Designing a minibinder against Protease I

The target is Protease I: MDAAIHANVQGKRVAVLMTDGVEQVEYTGPRRFLEDHGIQVTLVSPKARGEEVQGFNHLSMGDRFPVELDVRDARPGDFDALVLPGGVANPDRLRLSTEAITFIREFARENKPIAAICHGPWTLIDAGIAQGKRMTSWPSLKEDLRNAGAEWTDAPVVVDGKLVTSRKPDDIPAFDEALLRELEAVKV

The starting minibinder is: DDDDDDEELIDRYLRNLARLYAQWLRKQNPGFGDDDDLFYYAYRRYNRHYRPQARDELDYYRKR

Predicted complex (target, then binder):
Amino acid sequence: MDAAIHANVQGKRVAVLMTDGVEQVEYTGPRRFLEDHGIQVTLVSPKARGEEVQGFNHLSMGDRFPVELDVRDARPGDFDALVLPGGVANPDRLRLSTEAITFIREFARENKPIAAICHGPWTLIDAGIAQGKRMTSWPSLKEDLRNAGAEWTDAPVVVDGKLVTSRKPDDIPAFDEALLRELEAVKV
Amino acid sequence: DDDDDDEELIDRYLRNLARLYAQWLRKQNPGFGDDDDLFYYAYRRYNRHYRPQARDELDYYRKR
């Protein structure tokens, strides 16, 4: 509880984009961290508002999380940053949604922070964001990202401009801190 | 570390994902096929595409 509360991030708005199959700690960890800093977090999904996203703990089903905003109704301009949790099925299903990929692409177009962890970086390939970026991810995505034109590095967190990437749940503290720093730099 | 236990864990994981995907497909296409057909479509997709990823994740946690 010794983390400083940064008044310059209080009231900022972060979207977490996810669907069924999410590794749940990669959602709950960052959400709790951001909310502890006064940041407003919204669960955005291709599923309808009021439906639930099924989380997983590795290969086991975990908790269910209510969808707060359907991505079809979401406006990227309402958010200061985007978080893309992992889990294998989650990002692979997100890429089937034109609205989800368009939503991700708009954050890049507006030069807003995007933080993606584990298998979450898969969607960055579909959004056309990985080309030319230094990134990390769950290790098995290395060749996928390299084939998409990224430079992959094995590190707890990689920051390239406004793009923050991490590999796995153990990296969540570094992931959260890097995202917070990018949010502090977001100009109004 | 028994191969049969690992395969059963992975099979259960893939069946759970297939059920979720079939439910989603039903909501997108209410009149399309019957529920058994949707499940088997989803299961074959998940078994073919996600079994290696599930194995990779299982191996990761065994190493740790």
């Amino acid at each position: 509880m010794d983390a400083a509360i940064h008044a310059n991030v209080q009231g900022k708005r972060v979207a977490v984009l996810m669907t069924d199959g999410v590794e749940q700690v990669e959602y709950t960890g960052p959400r709790r961290f951001l909310e502890d800093h006064g940041i407003q977090v919204t669960l955005v999904s291709p599923k309808a508002r009021g439906e639930e996203v099924q989380g997983f703990n590795h290969l086991s089903m975990g908790d269910r999380f209510p969808v707060e905003l359907d991505v079809r109704d979401a406006r990227p301009g309402d958010f200061d940053a985007l978080v893309l949790p992992g889990g294998v099925a989650n990002p692979d299903r997100l890429r089937l949604s034109t609205e989800a990929i368009t939503f991700i692409r708009e954050f890049a177009r507006e030069n807003k922070p995007i933080a993606a962890i584990c298998h979450g970086p898969w969607t960055l390939i579909d959004a056309g964001i990985a080309q030319g970026k230094r990134m990390t991810s769950w290790p098995s995505l290395k060749e996928d990202l390299r084939n998409a034109g990224a430079e992959w590095t094995d590190a707890p967190v990689v920051v390239d401009g406004k793009l923050v990437t991490s590999r796995k749940p153990d990296d969540i503290p570094a992931f959260d801190e890097a995202l917070l720093r990018e949010l502090e730099a977001v100009k109004v | 570390d028994d191969d049969d236990d690992d395969e059963e864990l992975i099979d259960r994981y893939l069946r759970n994902l297939a059920r979720l995907y079939a439910q989603w497909l039903r909501k997108q296409n209410p009149g399309f096929g019957d529920d058994d057909d949707l499940f088997y479509y989803a299961y074959r997709r998940y078994n073919r595409h996600y079994r290696p990823q599930a194995r990779d994740e299982l191996d990761y946690y065994r190493k740790r």

Every structure and outcome here is a computer prediction, with nothing measured in a lab.

Problem: The starting design is the first incumbent. What happens when its second helix takes Asp56 to Gln, Glu57 to Met and Tyr60 to Phe?

Solution: The mutant ranks about the same, so the incumbent stays. Position 56 shifts its hydrogen bond from target Trp138 to Ser140, Met57 removes a negative charge near target Glu23, and Phe60 keeps tyrosine's packing partners. Any gains and losses seem to cancel.

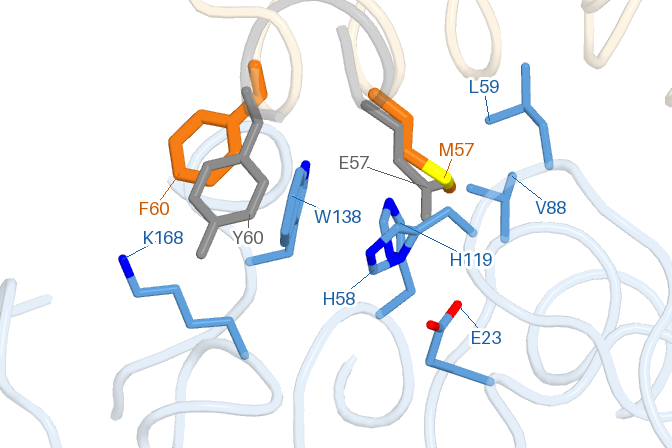
Glu57 to Met and Tyr60 to Phe, with old side chains gray, new ones orange, and target residues including Glu23, His58 and Trp138 blue. The close-ups each come from a single predicted structure, whose polar contacts are dashed; the text goes by what most predictions agree on, which may be fewer bonds.

Problem: How does the binder fare with Asn16 to Val and Leu20 to Phe in its first helix?

Solution: Predicted affinity falls, and both swaps are dropped. In the incumbent, Asn16 touches target Met61, while Leu20 sits against target Asp20, Gln54 and Phe56. The mutant cannot be placed reliably, so a poor fit for the larger ring is only a guess.

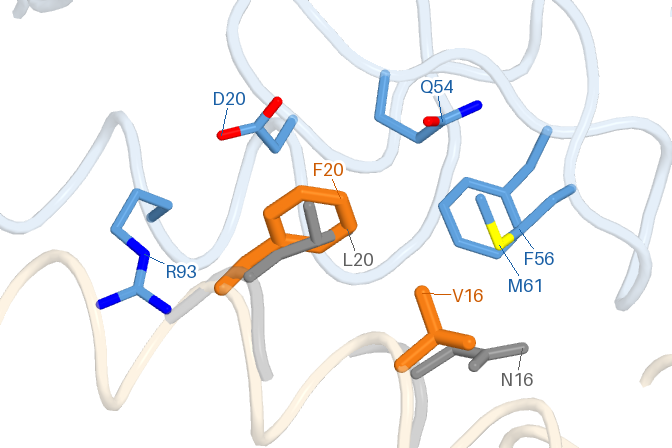
Leu20 to Phe and Asn16 to Val near target Gln54, Phe56 and Met61.

Problem: What about Ala54 to Trp and Glu57 to Arg in the second helix?

Solution: This mutant ranks worse and is set aside. Trp54 reaches target His58, Leu59 and Val88, and Arg57 forms a salt bridge with target Glu23. However, binder Leu9 loses target Leu59, so the added bulk may disturb neighbouring packing.

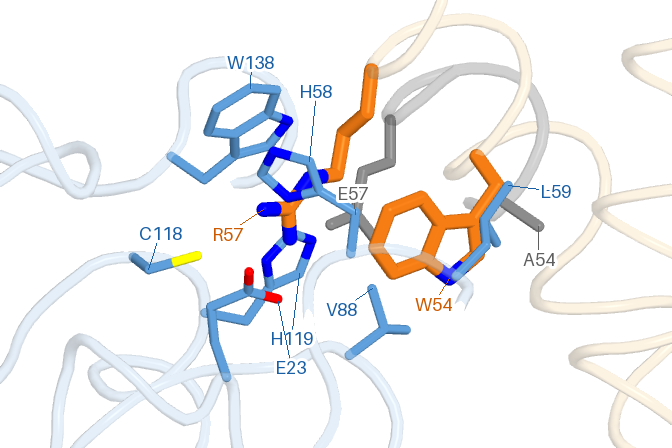
Glu57 to Arg and Ala54 to Trp near target Glu23, His58 and Leu59.

Problem: Tyr50 to Phe and Tyr60 to Phe remove two hydroxyls from the second helix. What is the effect?

Solution: Predicted affinity holds level, and the incumbent remains. Phe50 gives up a hydrogen bond to target Asp92 but adds contact with Ala89, while Phe60 still lies against target Trp138 and Lys168. Neither hydroxyl appears essential.

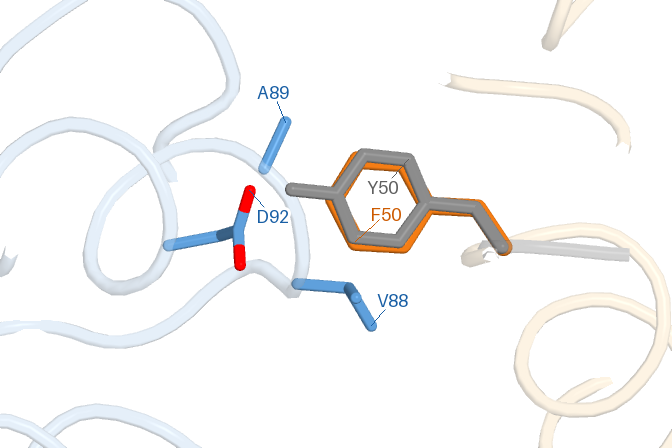
Tyr50 to Phe beside target Val88, Ala89 and Asp92.

Problem: What follows from Tyr13 to Trp and Leu17 to Trp in the first helix?

Solution: The modelled interaction gets much weaker, and neither swap is kept. Both original residues rest on target Phe56, with Tyr13 also touching target Leu59 and Leu17 touching target Ala89. Two tryptophans may overfill this space, though no dependable structure shows it.

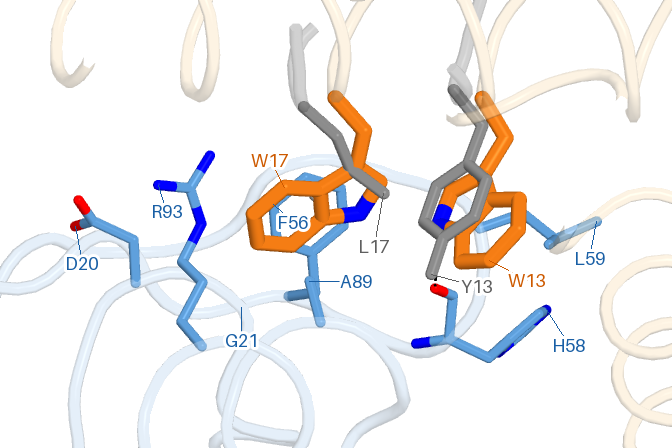
Leu17 to Trp and Tyr13 to Trp around target Phe56, Leu59 and Ala89.

Problem: How does the first helix respond to Leu17 to Glu and Tyr21 to Met?

Solution: The ranking hardly moves, so the incumbent stands. Glu17 preserves the contacts with target Phe56 and Ala89 and adds a salt bridge to Arg93. Perhaps offsetting this, position 21 loses target Leu96 and binder Trp24 loses target Arg93.

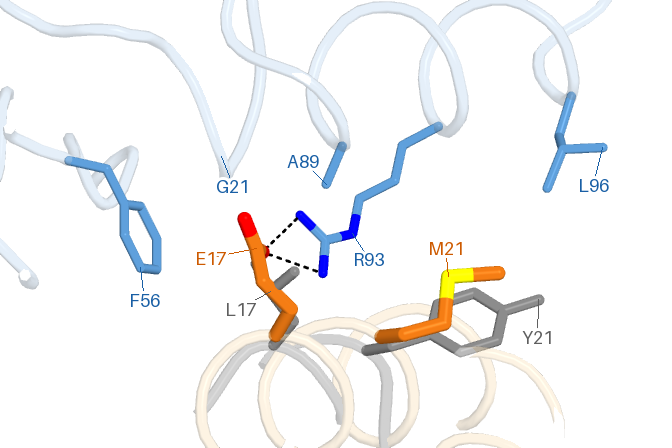
Leu17 to Glu and Tyr21 to Met near target Phe56, Arg93 and Leu96.

Problem: What if Tyr13 to Arg in the first helix joins Tyr60 to Trp in the second and Arg64 to Gln at the binder's tail?

Solution: Predicted affinity falls sharply, and the mutant is discarded. It has no trustworthy placement on the target. Losing the Tyr13 ring from target Phe56 and Leu59 is a plausible cause, but the swaps cannot be separated.

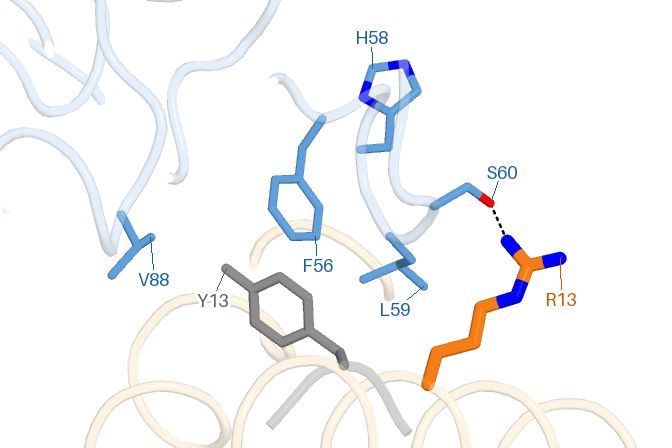
Tyr13 to Arg near target Phe56, His58 and Leu59.

Problem: Where do Ile10 to Trp and Leu20 to Arg, both in the first helix, leave the design?

Solution: It ranks far worse and is not kept. Ile10 only grazes target Leu59, whereas Leu20 is well packed, which makes the long, charged Arg20 a natural suspect. The mutant's position on the target is too uncertain to confirm this.

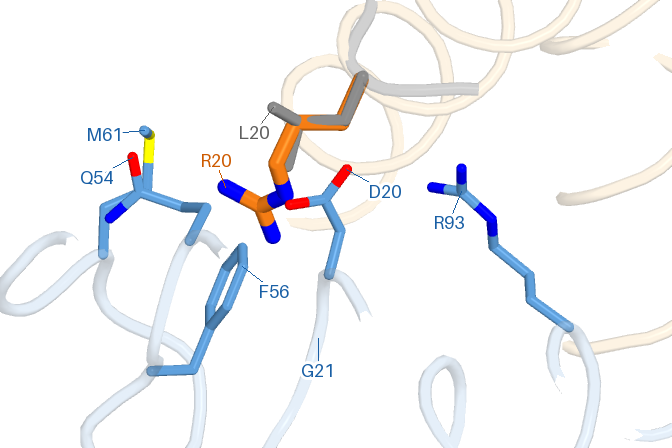
Leu20 to Arg, overlaid on the incumbent's pose, near target Asp20, Gln54 and Phe56.

Problem: What comes of Leu20 to Lys in the first helix, Asp56 to Glu in the second and Arg64 to Pro at the tail?

Solution: The modelled interaction gets far weaker, leaving the incumbent in place. No convincing complex emerges. A second loss with a positive residue at binder position 20 suggests that leucine's packing matters more than a possible charge pairing with target Asp20, although the other swaps may contribute.

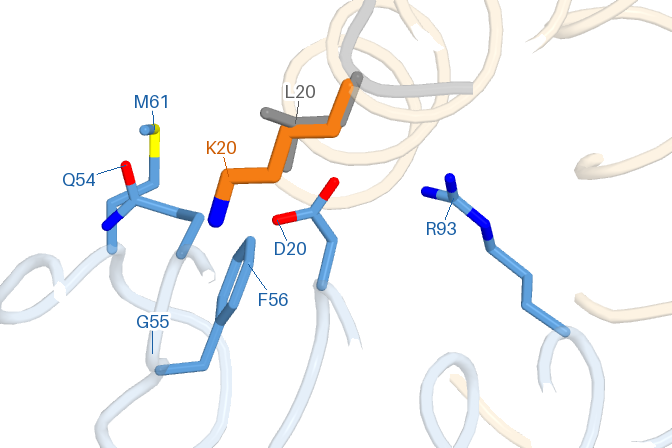
Leu20 to Lys, overlaid on the incumbent's pose, near target Asp20, Gln54 and Phe56.

Problem: How do Tyr21 to Glu in the first helix and Tyr50 to Leu in the second perform?

Solution: Predicted affinity rises greatly, and this mutant becomes the incumbent. Glu21 lets go of target Leu96 but stays against Arg93, whose positive charge may suit it. Leu50 lies on target Val88, Ala89 and Asp92, without tyrosine's hydrogen bond. Binder Trp24, Gln53 and Glu57 gain contacts with target Lys47, Trp122 and Val88, respectively. Phe50 has the same partners as Leu50 with no gain, so the smaller leucine may let the helix settle, or Glu21 may be responsible.

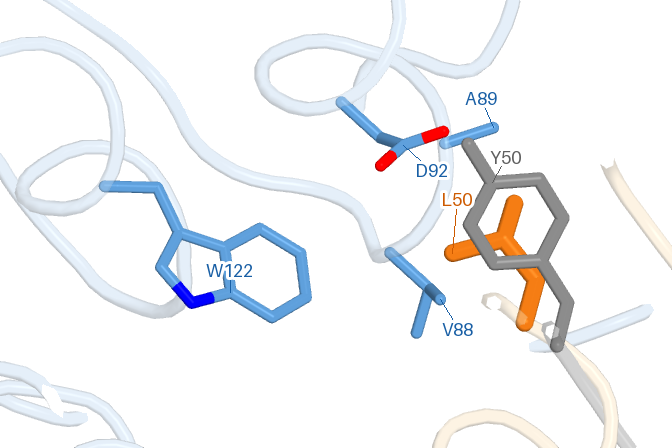
Tyr50 to Leu among target Val88, Ala89, Asp92 and Trp122.

Problem: On this incumbent, what do Glu21 to Gln and Trp24 to Tyr in the first helix do alongside Gln53 to Glu in the second?

Solution: The mutant ranks far worse and is dropped. Gln21 still touches target Arg93 but carries no charge, Tyr24 trades target Lys47 for Leu96, and Glu53 leaves target Trp122 while hydrogen bonding to His119. Binder Asp56 also loses its hydrogen bonds to target Trp138 and Ser140, so both helices may suffer.

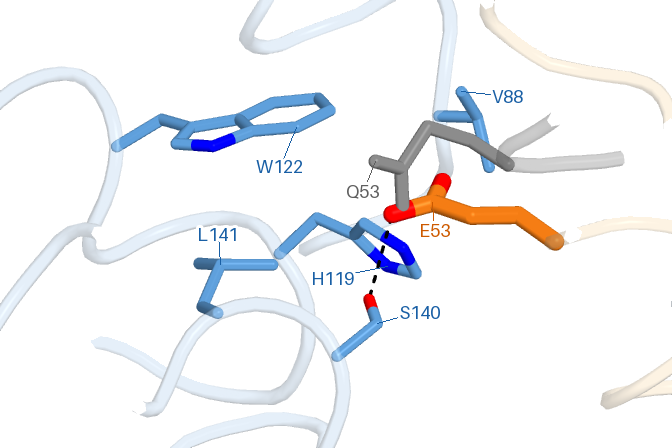
Gln53 to Glu near target His119, Trp122 and Ser140.

Problem: What results from Leu9 to Ile in the first helix, with His49 to Val and Glu57 to Val in the second?

Solution: The modelled interaction gets stronger, and all three swaps enter the incumbent. Ile9 keeps target Leu59, and position 49 still only brushes target Asp92. Val57 gives up target His58 and Val88 but retains Trp138 and removes a negative charge near Glu23. Relief of repulsion may help, but the Met57 and Arg57 mutants offer that without improving, so valine's compact shape or the surrounding swaps may matter too.

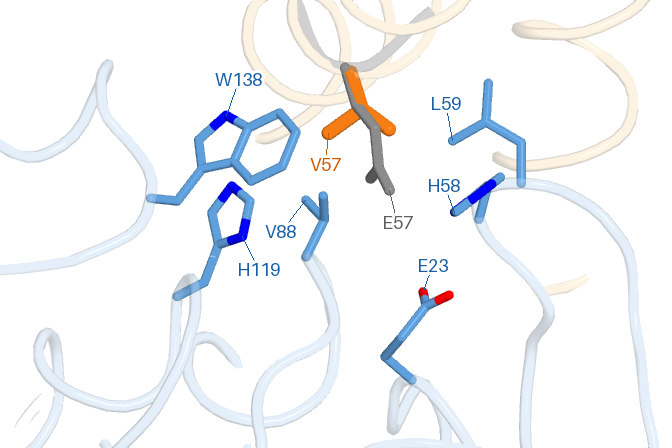
Glu57 to Val near target Glu23, His58 and Trp138.

Problem: How does the design respond to Trp24 to Tyr and Gln28 to Arg in the first helix, plus Tyr41 to Arg in the second?

Solution: Predicted affinity is essentially unchanged, and the swaps are not adopted. Position 24 moves from target Arg93 to Lys47, Arg28 approaches the similarly charged target Arg72, and Arg41 makes no lasting contact. Binder Glu21 loses the salt bridge it now has with target Arg93, suggesting that this bridge is dispensable.

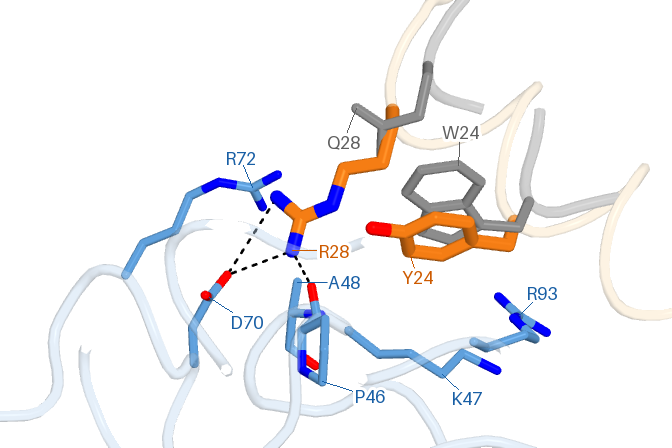
Trp24 to Tyr and Gln28 to Arg near target Lys47, Arg72 and Arg93.

Problem: What about Arg12 to Gln, Arg26 to Leu and Gln28 to Arg, all in the first helix?

Solution: The mutant roughly ties with the incumbent, which stays. None of the original residues touches the target consistently, which probably explains the tolerance. Arg28 again sits near target Arg72 with no evident cost.

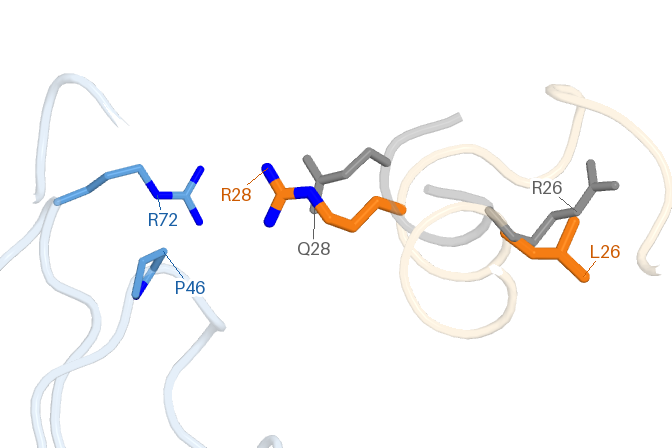
Gln28 to Arg and Arg26 to Leu with target Pro46 and Arg72.

Problem: What happens with Arg45 to Tyr and Gln53 to Pro in the second helix?

Solution: The modelled interaction stays about as strong, and the incumbent is retained. Tyr45 replaces a salt bridge to target Asp92 with a hydrogen bond. Proline often strains a helix, but Pro53 keeps target Trp122 and adds Val88, which may compensate.

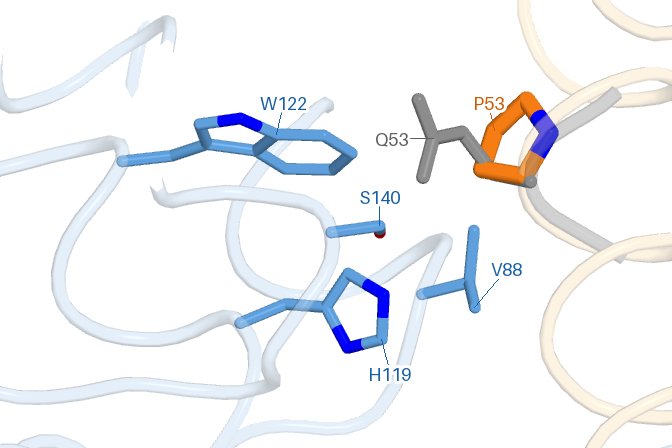
Gln53 to Pro beside target Val88 and Trp122.

Problem: How do Leu20 to Phe and Glu21 to Ile in the first helix fare with Gln53 to Thr in the second?

Solution: Predicted affinity falls steeply, and the mutant is rejected. Phe20 loses target Asp20 and Phe56 while gaining Met61, Ile21 cannot form a salt bridge with target Arg93, and Thr53 exchanges target Trp122 for hydrogen bonds to His119 and Ser140. Each change echoes an earlier losing mutant, but none is tested alone.

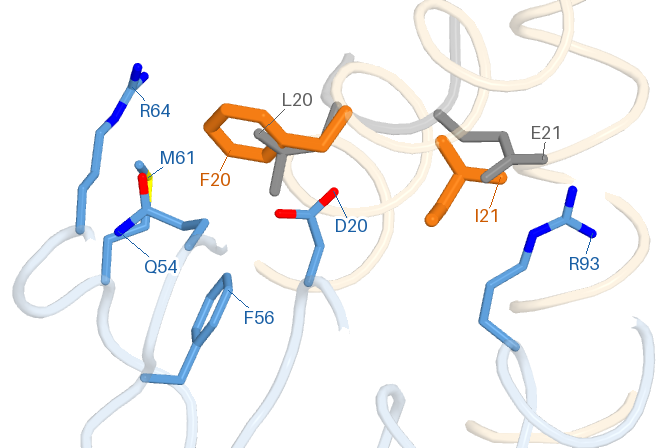
Leu20 to Phe and Glu21 to Ile near target Phe56, Met61 and Arg93.

Problem: What is the effect of Ile10 to Leu and Tyr13 to Ile in the first helix, with Ala54 to Met in the second?

Solution: The mutant ranks worse, so the incumbent holds. Leu10 makes no stable contact, and Ile13 still touches target Phe56 and Leu59 but lacks tyrosine's hydrogen bond to the Ala89 backbone. Met54 adds target Val88, yet binder Leu20, Tyr60 and Tyr61 all lose contacts. The missing ring or the extra bulk at position 54 may shift the helices.

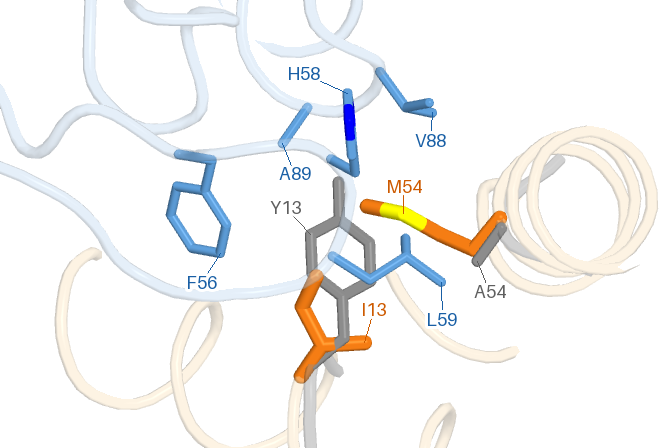
Tyr13 to Ile and Ala54 to Met near target Phe56, Leu59, Val88 and Ala89.

The best design carries Leu9 to Ile, Tyr21 to Glu, His49 to Val, Tyr50 to Leu and Glu57 to Val. It ranks far better than the start, and its interface is predicted with confidence.

Its sequence is: DDDDDDEEIIDRYLRNLARLEAQWLRKQNPGFGDDDDLFYYAYRRYNRVLRPQARDVLDYYRKR

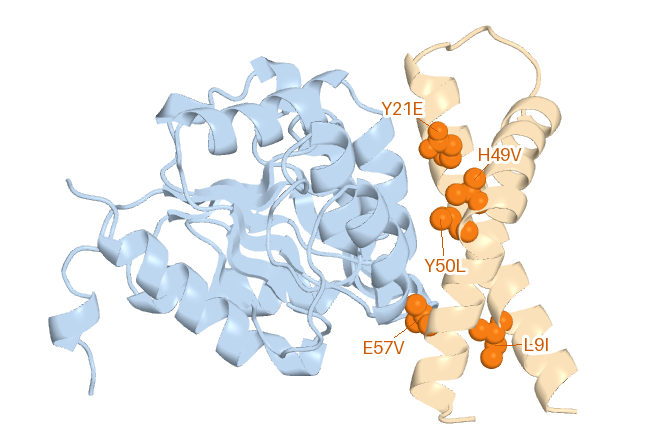
The whole final complex, with the target pale blue, the binder pale orange and side chains that differ from the start as orange spheres.

The predictions favor a first helix that covers target Phe56, Leu59 and Ala89 with binder Ile9, Tyr13, Leu17 and Leu20. Tyrosine at 13 and leucine at 20 look most worth keeping, since every mutant replacing either ranks worse, though always with other swaps present. Glutamate at binder position 21 appears to suit target Arg93.

On the second helix, they favor leucine at 50 against target Val88 and Ala89, a residue at 53 that stays on target Trp122, a small alanine at 54 and a compact, uncharged valine at 57. Binder Asp56 and aromatic rings at 60 and 61 complete the contacts around target Trp138. They argue against paired tryptophans at binder positions 13 and 17, aromatic or positive residues at 20, bulk at 54, and trading established packing for extra polar contacts.